A nanobody against a Listeria monocytogenes transcriptional regulator

The surface this nanobody covers is made of a short strand, several neighbouring loops and one side of a helix. It mixes leucine, valine and phenylalanine side chains with small polar residues and exposed backbone. It belongs to a transcriptional regulator from Listeria monocytogenes, and the sequence here may be a single domain of that protein. All structures are computer models, and every effect on binding is predicted from the modelled interface rather than measured.

Target: NIRIDFSIHTLPIKVTILSTISNETAVFDFMRYFSSYYNLEILNQVDPVVDLYISDFSVSPEVLTSLRINQPIIYVNTRWLESDYVKINDNLAKIARKKFIANKKD

Starting nanobody: QVQLQESGGGLVQAGGSLRLSCAASGNTESINLLGWYRQAPGKEREFVAAITSGRVTAYADSVKGRFTISRDNAKNTVYLQMNSLKPEDTAVYYCASILYDYWGQGTQVTVSS

A model of the two together, with the target as the first chain:
Amino acid sequence: NIRIDFSIHTLPIKVTILSTISNETAVFDFMRYFSSYYNLEILNQVDPVVDLYISDFSVSPEVLTSLRINQPIIYVNTRWLESDYVKINDNLAKIARKKFIANKKD
Amino acid sequence: QVQLQESGGGLVQAGGSLRLSCAASGNTESINLLGWYRQAPGKEREFVAAITSGRVTAYADSVKGRFTISRDNAKNTVYLQMNSLKPEDTAVYYCASILYDYWGQGTQVTVSS
Repeated sequence: NIRIDFSIHTLPIKVTILSTISNETAVFDFMRYFSSYYNLEILNQVDPVVDLYISDFSVSPEVLTSLRINQPIIYVNTRWLESDYVKINDNLAKIARKKFIANKKD
Repeated sequence: QVQLQESGGGLVQAGGSLRLSCAASGNTESINLLGWYRQAPGKEREFVAAITSGRVTAYADSVKGRFTISRDNAKNTVYLQMNSLKPEDTAVYYCASILYDYWGQGTQVTVSS
């Protein structure tokens, strides 16, 4: 008996936040705002499985290569502005749609 | 503006452990991303591990699972716990302020078989 529940095919979006002040605060604010809209998993490390990096400081291409960050990275202000939340949401929505579409294929 | 002082290097047999320390001082931005690079004789300097002031970590594949980077923000000190050491880990290890490309003087780690 194979019954596919499409709601369980959405894999979590894996996010790593690089914060200059407090990763705990940045993660708390991120989850409070977005967890009702997306299936999210926060990682505390750079890892190939990360779907999105959010950074409040600039990282040069050379440093990105050194850290082996090949995935999308978006830059935000140290204190997140409304425009930062919009930018984050746009990227999360894009990733979520890709994961949903991929999971609905036979 | 940034001062980095490494310590803890030495000679150890394969399979052993060492803990490196890096005492850092500088403005807040210069110490936001600290880490370790290493350079073996005749080779290019290579990335080992990094840690942000928020304690997010990154590791080179060759050390993942064996090395652990950590940070005491009150002391502005970064640690590299190196376990299951191999002869190929032999190198001079440099503490770095990665965003500002500033380096300590290095500490020698020699792993004998």

Residues are numbered sequentially along each chain, not by an antibody scheme. In the starting model, the binder's CDR2 lies along the target's Asn44 to Val46, with Thr57 forming backbone hydrogen bonds to both ends of that stretch. CDR1 meets the target's Thr20, CDR3 meets its Phe57 and Val63, and the framework reaches its Ser66, Leu67 and Arg68. Each design is made from the best one so far, called the template, and compared with it. Changes always refer to binder residues.

Carrying Gly54Ala, the binder is predicted to bind worse than the template. This CDR2 glycine only grazes the target's Ser19 and Asn23, and with alanine the model finds no reliable binding position. The loop may need a backbone shape that glycine adopts more easily than alanine, though the contacts cannot establish this.

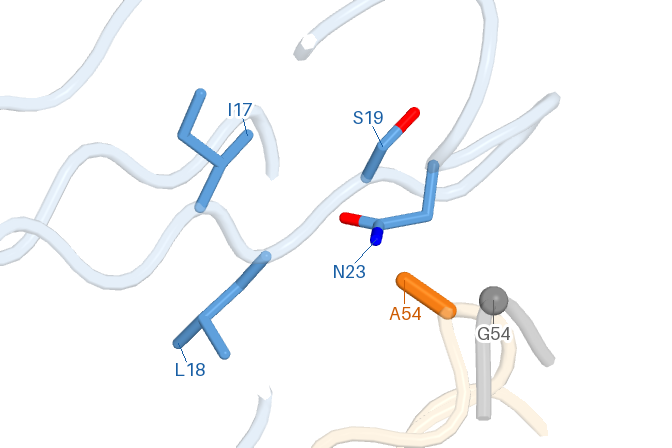
Gly54Ala beside target Ile17, Leu18, Ser19 and Asn23, with the old side chain gray, the new one orange and target residues blue. In every panel, a dashed line is a polar contact in that particular model; only those that persist from model to model count as bonds in the text.

In models of the complex, the Leu99Phe variant binds less favorably than the template. Leu99 in CDR3 rests against the target's Phe57. A second aromatic ring might seem a natural partner, but the variant cannot be placed with confidence, suggesting that the smaller, branched leucine fits better than a flat ring.

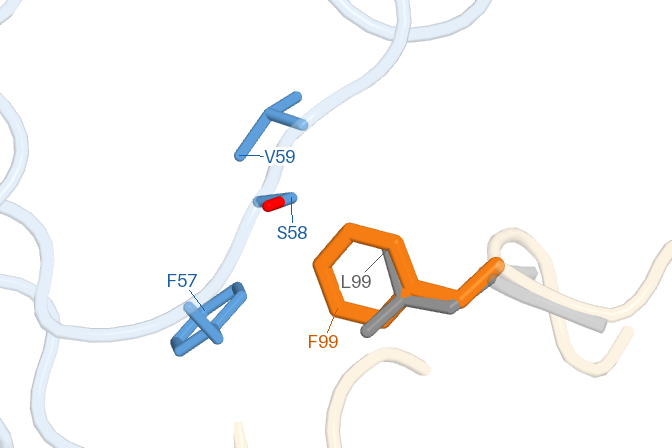
Leu99Phe with target Phe57, Ser58 and Val59.

The Tyr59Trp change is predicted to leave the binder about as able to bind as before. Tyr59 in CDR2 has no consistent contact with the target, and tryptophan merely brushes the target's Gln45 and Arg68. The position seems to be at the rim, where a larger ring adds little. Tyrosine stays.

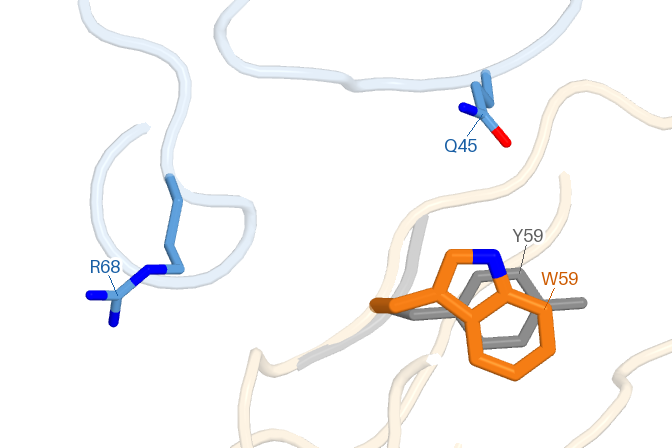
Tyr59Trp with target Gln45 and Arg68.

The Asn32Tyr + Thr52Asn variant's predicted affinity sinks far below the template's. Asn32 in CDR1 sits against the target's Thr20, while Thr52 in CDR2 lightly touches its Leu18 and Phe57. With both changed, no dependable complex emerges. Tyrosine may be too bulky, or asparagine too polar for those hydrophobic neighbours, but the two effects cannot be separated.

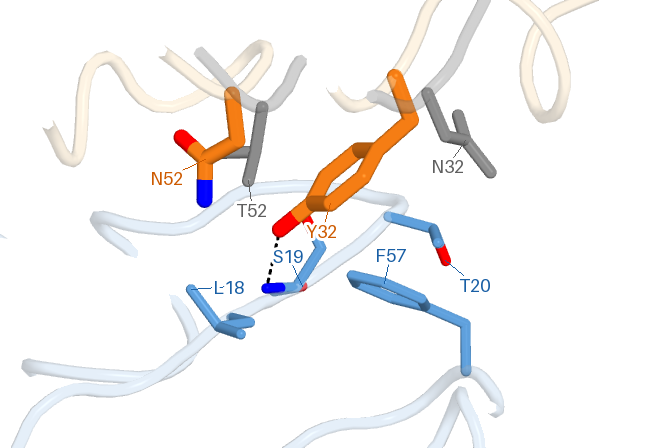
Asn32Tyr + Thr52Asn with target Leu18, Ser19, Thr20 and Phe57.

Ala50Ser + Ile98Phe gives a much worse predicted binder. Ala50 in CDR2 just reaches the target's Leu67, and Ile98 in CDR3 lies against its Val63, both on the helix. The variant has no convincing position on the target. A hydroxyl beside leucine and a ring in place of a branched chain could each disturb this nonpolar contact, so neither can be singled out.

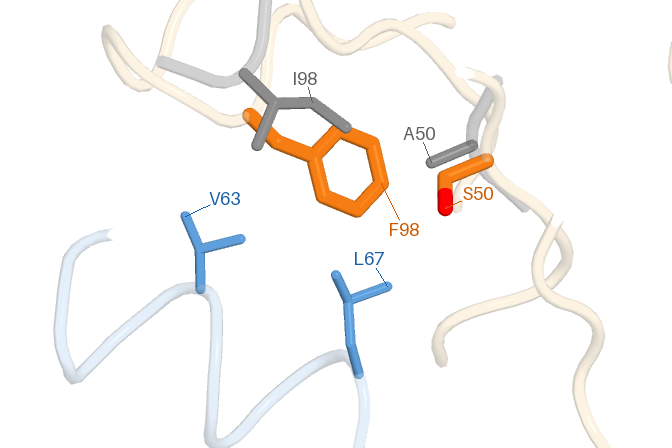
Ala50Ser + Ile98Phe with target Val63 and Leu67.

For Ala58Tyr, the prediction is greatly reduced binding. Ala58 in CDR2 presses on the target's Val46, right beside the backbone hydrogen bonds of the binder's Thr57. The tyrosine variant does not settle into a clear complex. Where two backbones run this close, there is probably room for a methyl group but not a ring.

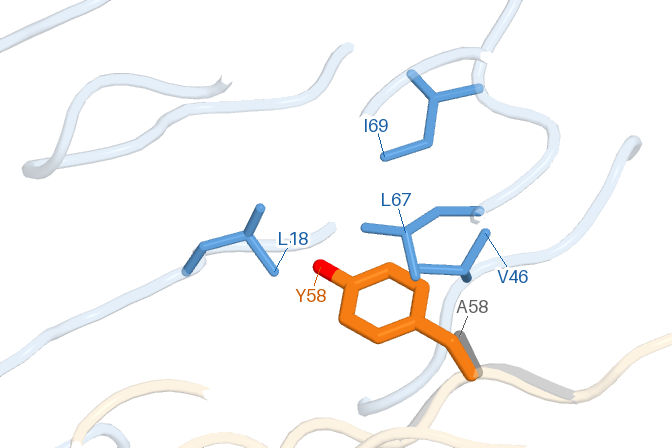
Ala58Tyr laid onto the earlier design's pose, with target Leu18, Val46, Leu67 and Ile69.

Carrying Ala50Tyr, the binder is expected to bind far worse than the template. Alanine's slight contact with the target's Leu67 could be read as a gap to fill, yet with tyrosine the model loses any trustworthy placement. The space is probably much smaller than the ring needs.

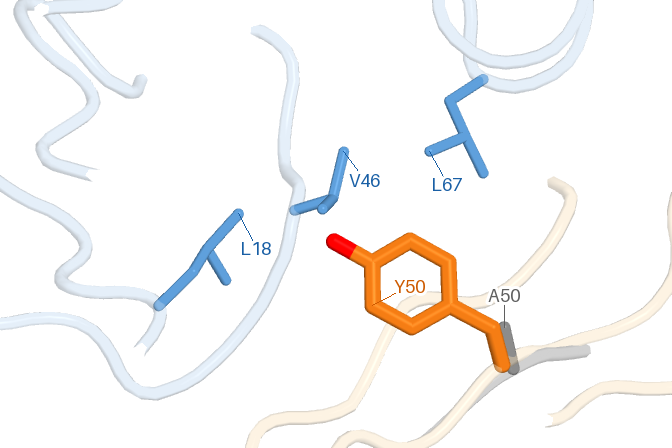
Ala50Tyr with target Leu18, Val46 and Leu67.

In the modelled complex, the Val56Ser variant binds less favorably than the template. Val56 in CDR2 nestles among the target's Leu18, Asn44 and Gln45, bridging the strand and a loop. Serine is smaller and polar, and the variant's position becomes uncertain. The likely cost is the loss of valine's nonpolar packing.

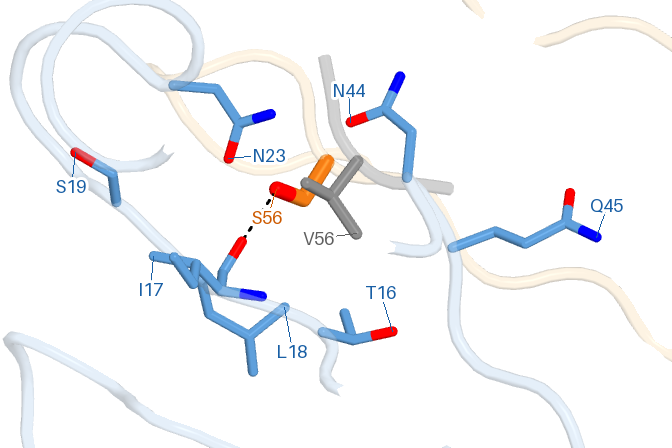
Val56Ser with target residues including Leu18, Asn44 and Gln45.

The Ala50Asn change is predicted to leave the binder less able to bind. It puts an amide where alanine's methyl group approaches the target's Leu67, and again no reliable complex forms. Taken with the tyrosine result, this suggests a tight, nonpolar spot that takes neither bulk nor polarity well.

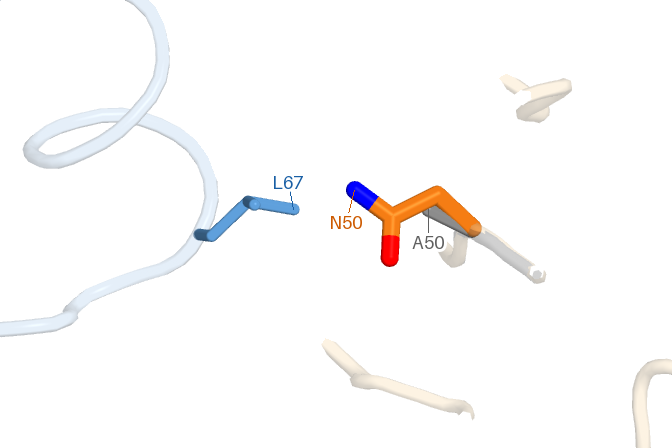
Ala50Asn laid onto the earlier design's pose, with target Leu67.

The Asn32Ile + Ser53Val variant's computed affinity rises above the template's. In CDR1, Ile32 keeps asparagine's contact with the target's Thr20 and also reaches its Phe57. In CDR2, Ser53 only skims the target's Ser19 and Thr20, whereas Val53 sits firmly on Thr20. Two branched hydrocarbon side chains plausibly cover the threonine's methyl group and the nearby ring better than two polar ones. The gain belongs to the pair, and this design becomes the template.

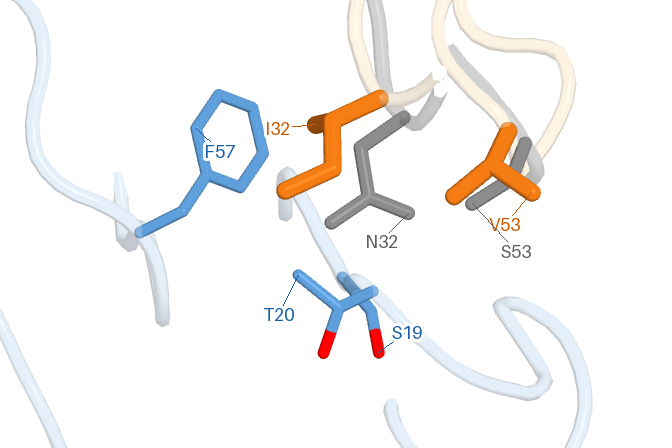
Asn32Ile + Ser53Val with target Ser19, Thr20 and Phe57.

Leu33Ala yields a far worse predicted binder. Leu33 in CDR1 makes only glancing contact with the target's Val63 and Leu67, but trimming it leaves the model unsure where the binder sits. Those contacts hardly explain so large a loss. The leucine may also support the surrounding binder loops.

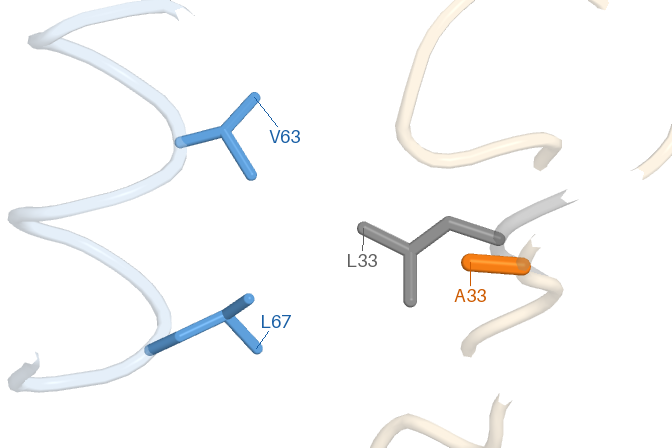
Leu33Ala with target Val63 and Leu67.

For Ala58Pro + Ile98Tyr, the prediction is a large drop in binding. The changes replace the binder's contacts with the target's Val46 and Val63 respectively, and no credible complex results. Proline could distort the backbone next to the binder's Thr57, and tyrosine could crowd the helix. Both designs with a ring at position 98 fare badly, but each carries a second change, so the ring's part is unproven.

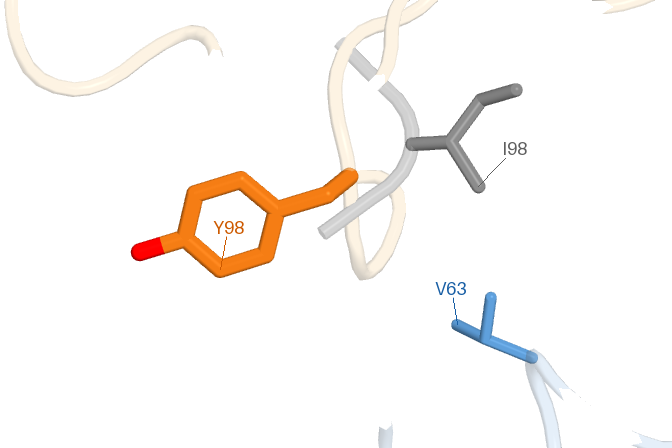
Ile98Tyr laid onto the earlier design's pose, with target Val63.

Carrying Ile32Met, the binder is predicted to bind worse than the template. Methionine touches the same target residues as isoleucine, Thr20 and Phe57, so the contacts do not account for the difference. A compact, branched side chain may fit more snugly and lose less freedom on binding than a long, flexible one.

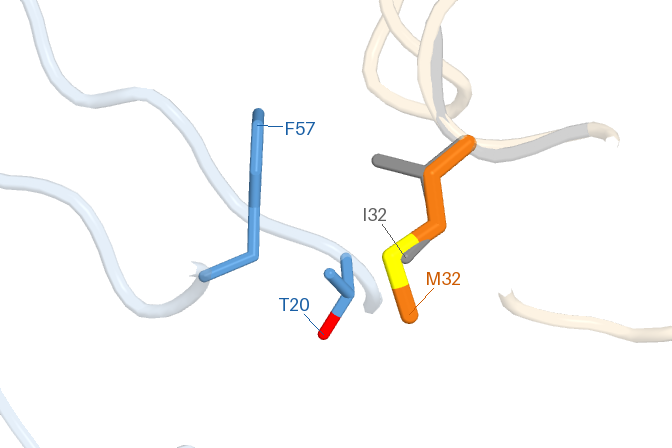
Ile32Met with target Thr20 and Phe57.

In models of the complex, the Thr52Tyr variant binds less favorably than the template. Tyrosine turns threonine's faint contacts with the target's Leu18 and Phe57 into full packing, and the binder's framework Tyr37 picks up a hydrogen bond to the target's Ser66. The added contacts leave the loss unexplained. Perhaps making room for the ring compromises the fit elsewhere.

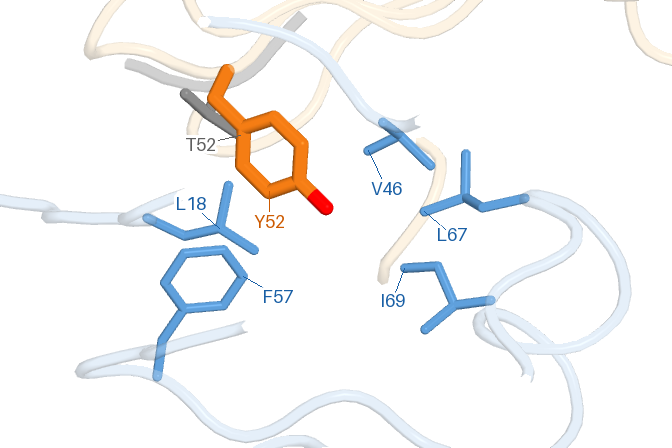
Thr52Tyr with target residues including Leu18 and Phe57.

The Thr52Val change is predicted to leave the binder far better able to bind. Valine has nearly the shape of threonine, with a methyl group in place of the hydroxyl, and it packs against the target's Phe57 where threonine only grazes it. Nearby, the binder's Gly54 gains a backbone-to-backbone hydrogen bond with the target's Ser19. The inference is that this site wants nonpolar character without extra bulk, which may let the loop settle closer. This design is the new template.

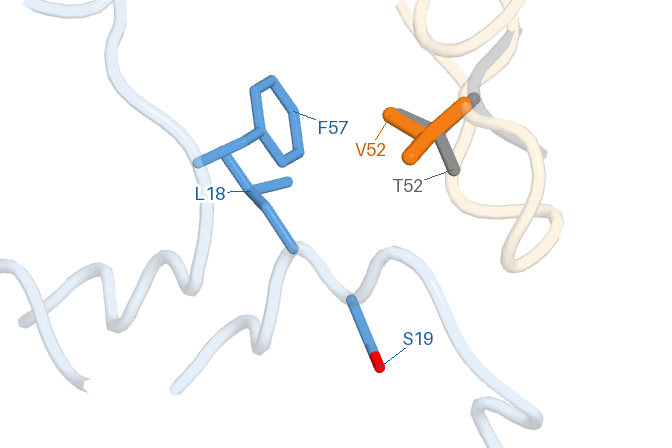
Thr52Val with target Leu18, Ser19 and Phe57.

The Ile98Leu variant's predicted affinity stays about level with the template's. Both side chains lie against the target's Val63, and they share the same size and hydrocarbon character. The helix seems indifferent to where the chain branches. Isoleucine is kept.

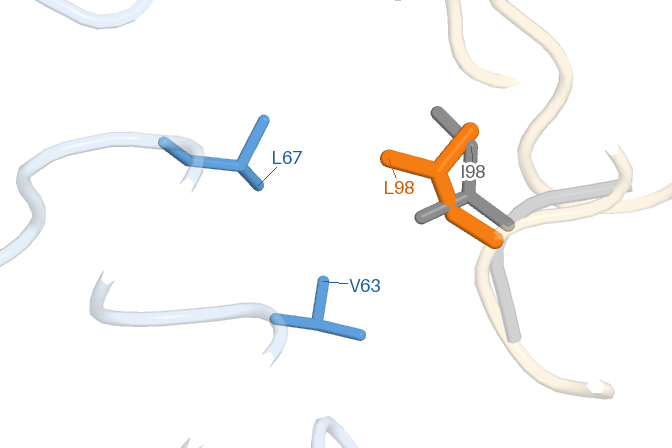
Ile98Leu with target Val63 and Leu67.

Gly54Asn makes a better predicted binder. In place of glycine's backbone hydrogen bond to the target's Ser19, asparagine packs against that serine and hydrogen bonds to the backbone of the target's Ile17. Unlike alanine, which was tried on the starting design, it offers a polar group to the exposed strand. It also tolerates glycine-like backbone shapes comparatively well, which may help. The change joins the template.

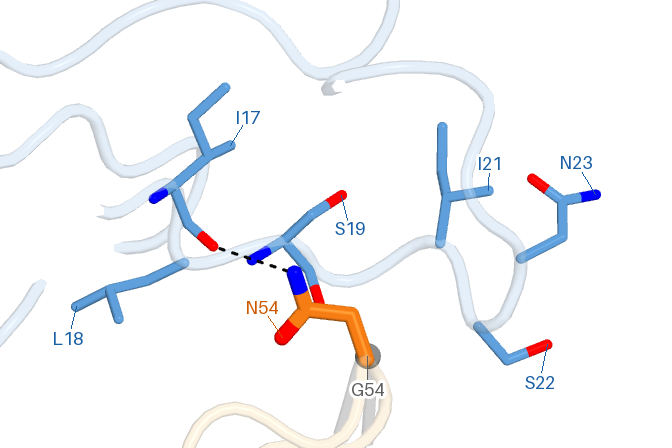
Gly54Asn with target residues including Ile17 and Ser19.

For Asn54Pro, the prediction is sharply reduced binding. Proline rests on the target's Asn23, giving up the hydrogen bond to Ile17 and the packing on Ser19, and the binder's Val53 loses its contact with the target's Thr20. The binder's Val52 now meets the target's Leu18 and its Tyr37 hydrogen bonds to Ser66, but these do not compensate. Proline cannot donate a hydrogen bond, and its rigid ring probably reshapes the loop. Asparagine stays.

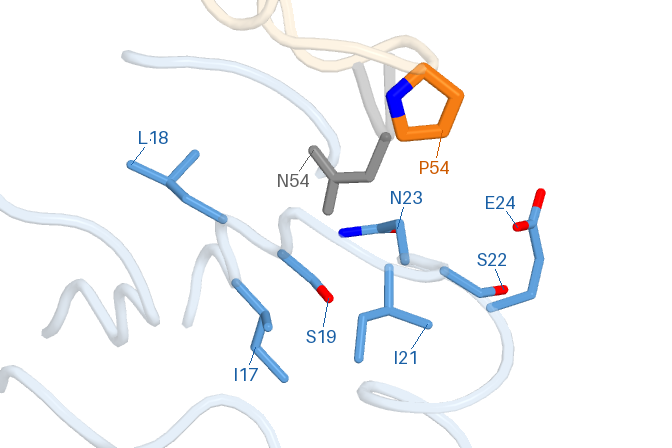
Asn54Pro with target residues including Ile17, Ser19 and Asn23.

The best design overall carries Asn32Ile + Thr52Val + Ser53Val + Gly54Asn. It is predicted to bind far better than the starting nanobody, and its interface is modelled with confidence.

Final nanobody: QVQLQESGGGLVQAGGSLRLSCAASGNTESIILLGWYRQAPGKEREFVAAIVVNRVTAYADSVKGRFTISRDNAKNTVYLQMNSLKPEDTAVYYCASILYDYWGQGTQVTVSS

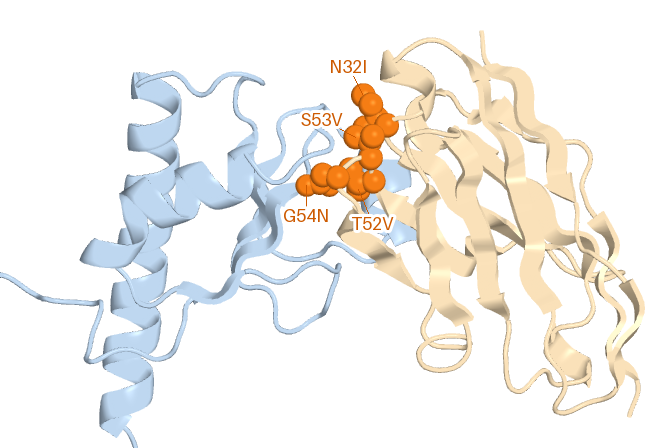
The whole final complex, with the target pale blue, the binder pale orange and the side chains that differ from the start as orange spheres.

The predictions favor compact, branched, nonpolar side chains around the target's Thr20 and Phe57. The binder's Ile32 touches both, Val52 and Leu99 meet Phe57, and Val53 covers Thr20 and Ser22. Next to this cluster they favor asparagine at binder position 54, bonded to the backbone of the target's Ile17.

They also favor keeping the rest of the CDR2 contact: Val56 among the target's Thr16, Leu18, Asn44 and Gln45, the Thr57 backbone paired with Asn44 and Val46, and a small Ala58 against Val46. Facing the helix, the binder does best with alanine at 50, leucine at 33 and either isoleucine or leucine at 98. Its framework Phe47 lies on the target's Ser66 and Leu67, and its Lys64 forms a salt bridge with the target's Asp47, though neither position was varied.

The changes to avoid, on these predictions, are aromatic rings at binder positions 50, 52, 58 and 99, asparagine at 50, serine at 56, methionine at 32, alanine at 33, and alanine or proline at 54. Rings at 32 and 98 are suspect, but were tried only alongside other changes. In these models, the target favors close-fitting side chains and hydrogen bonds to its backbone over added bulk.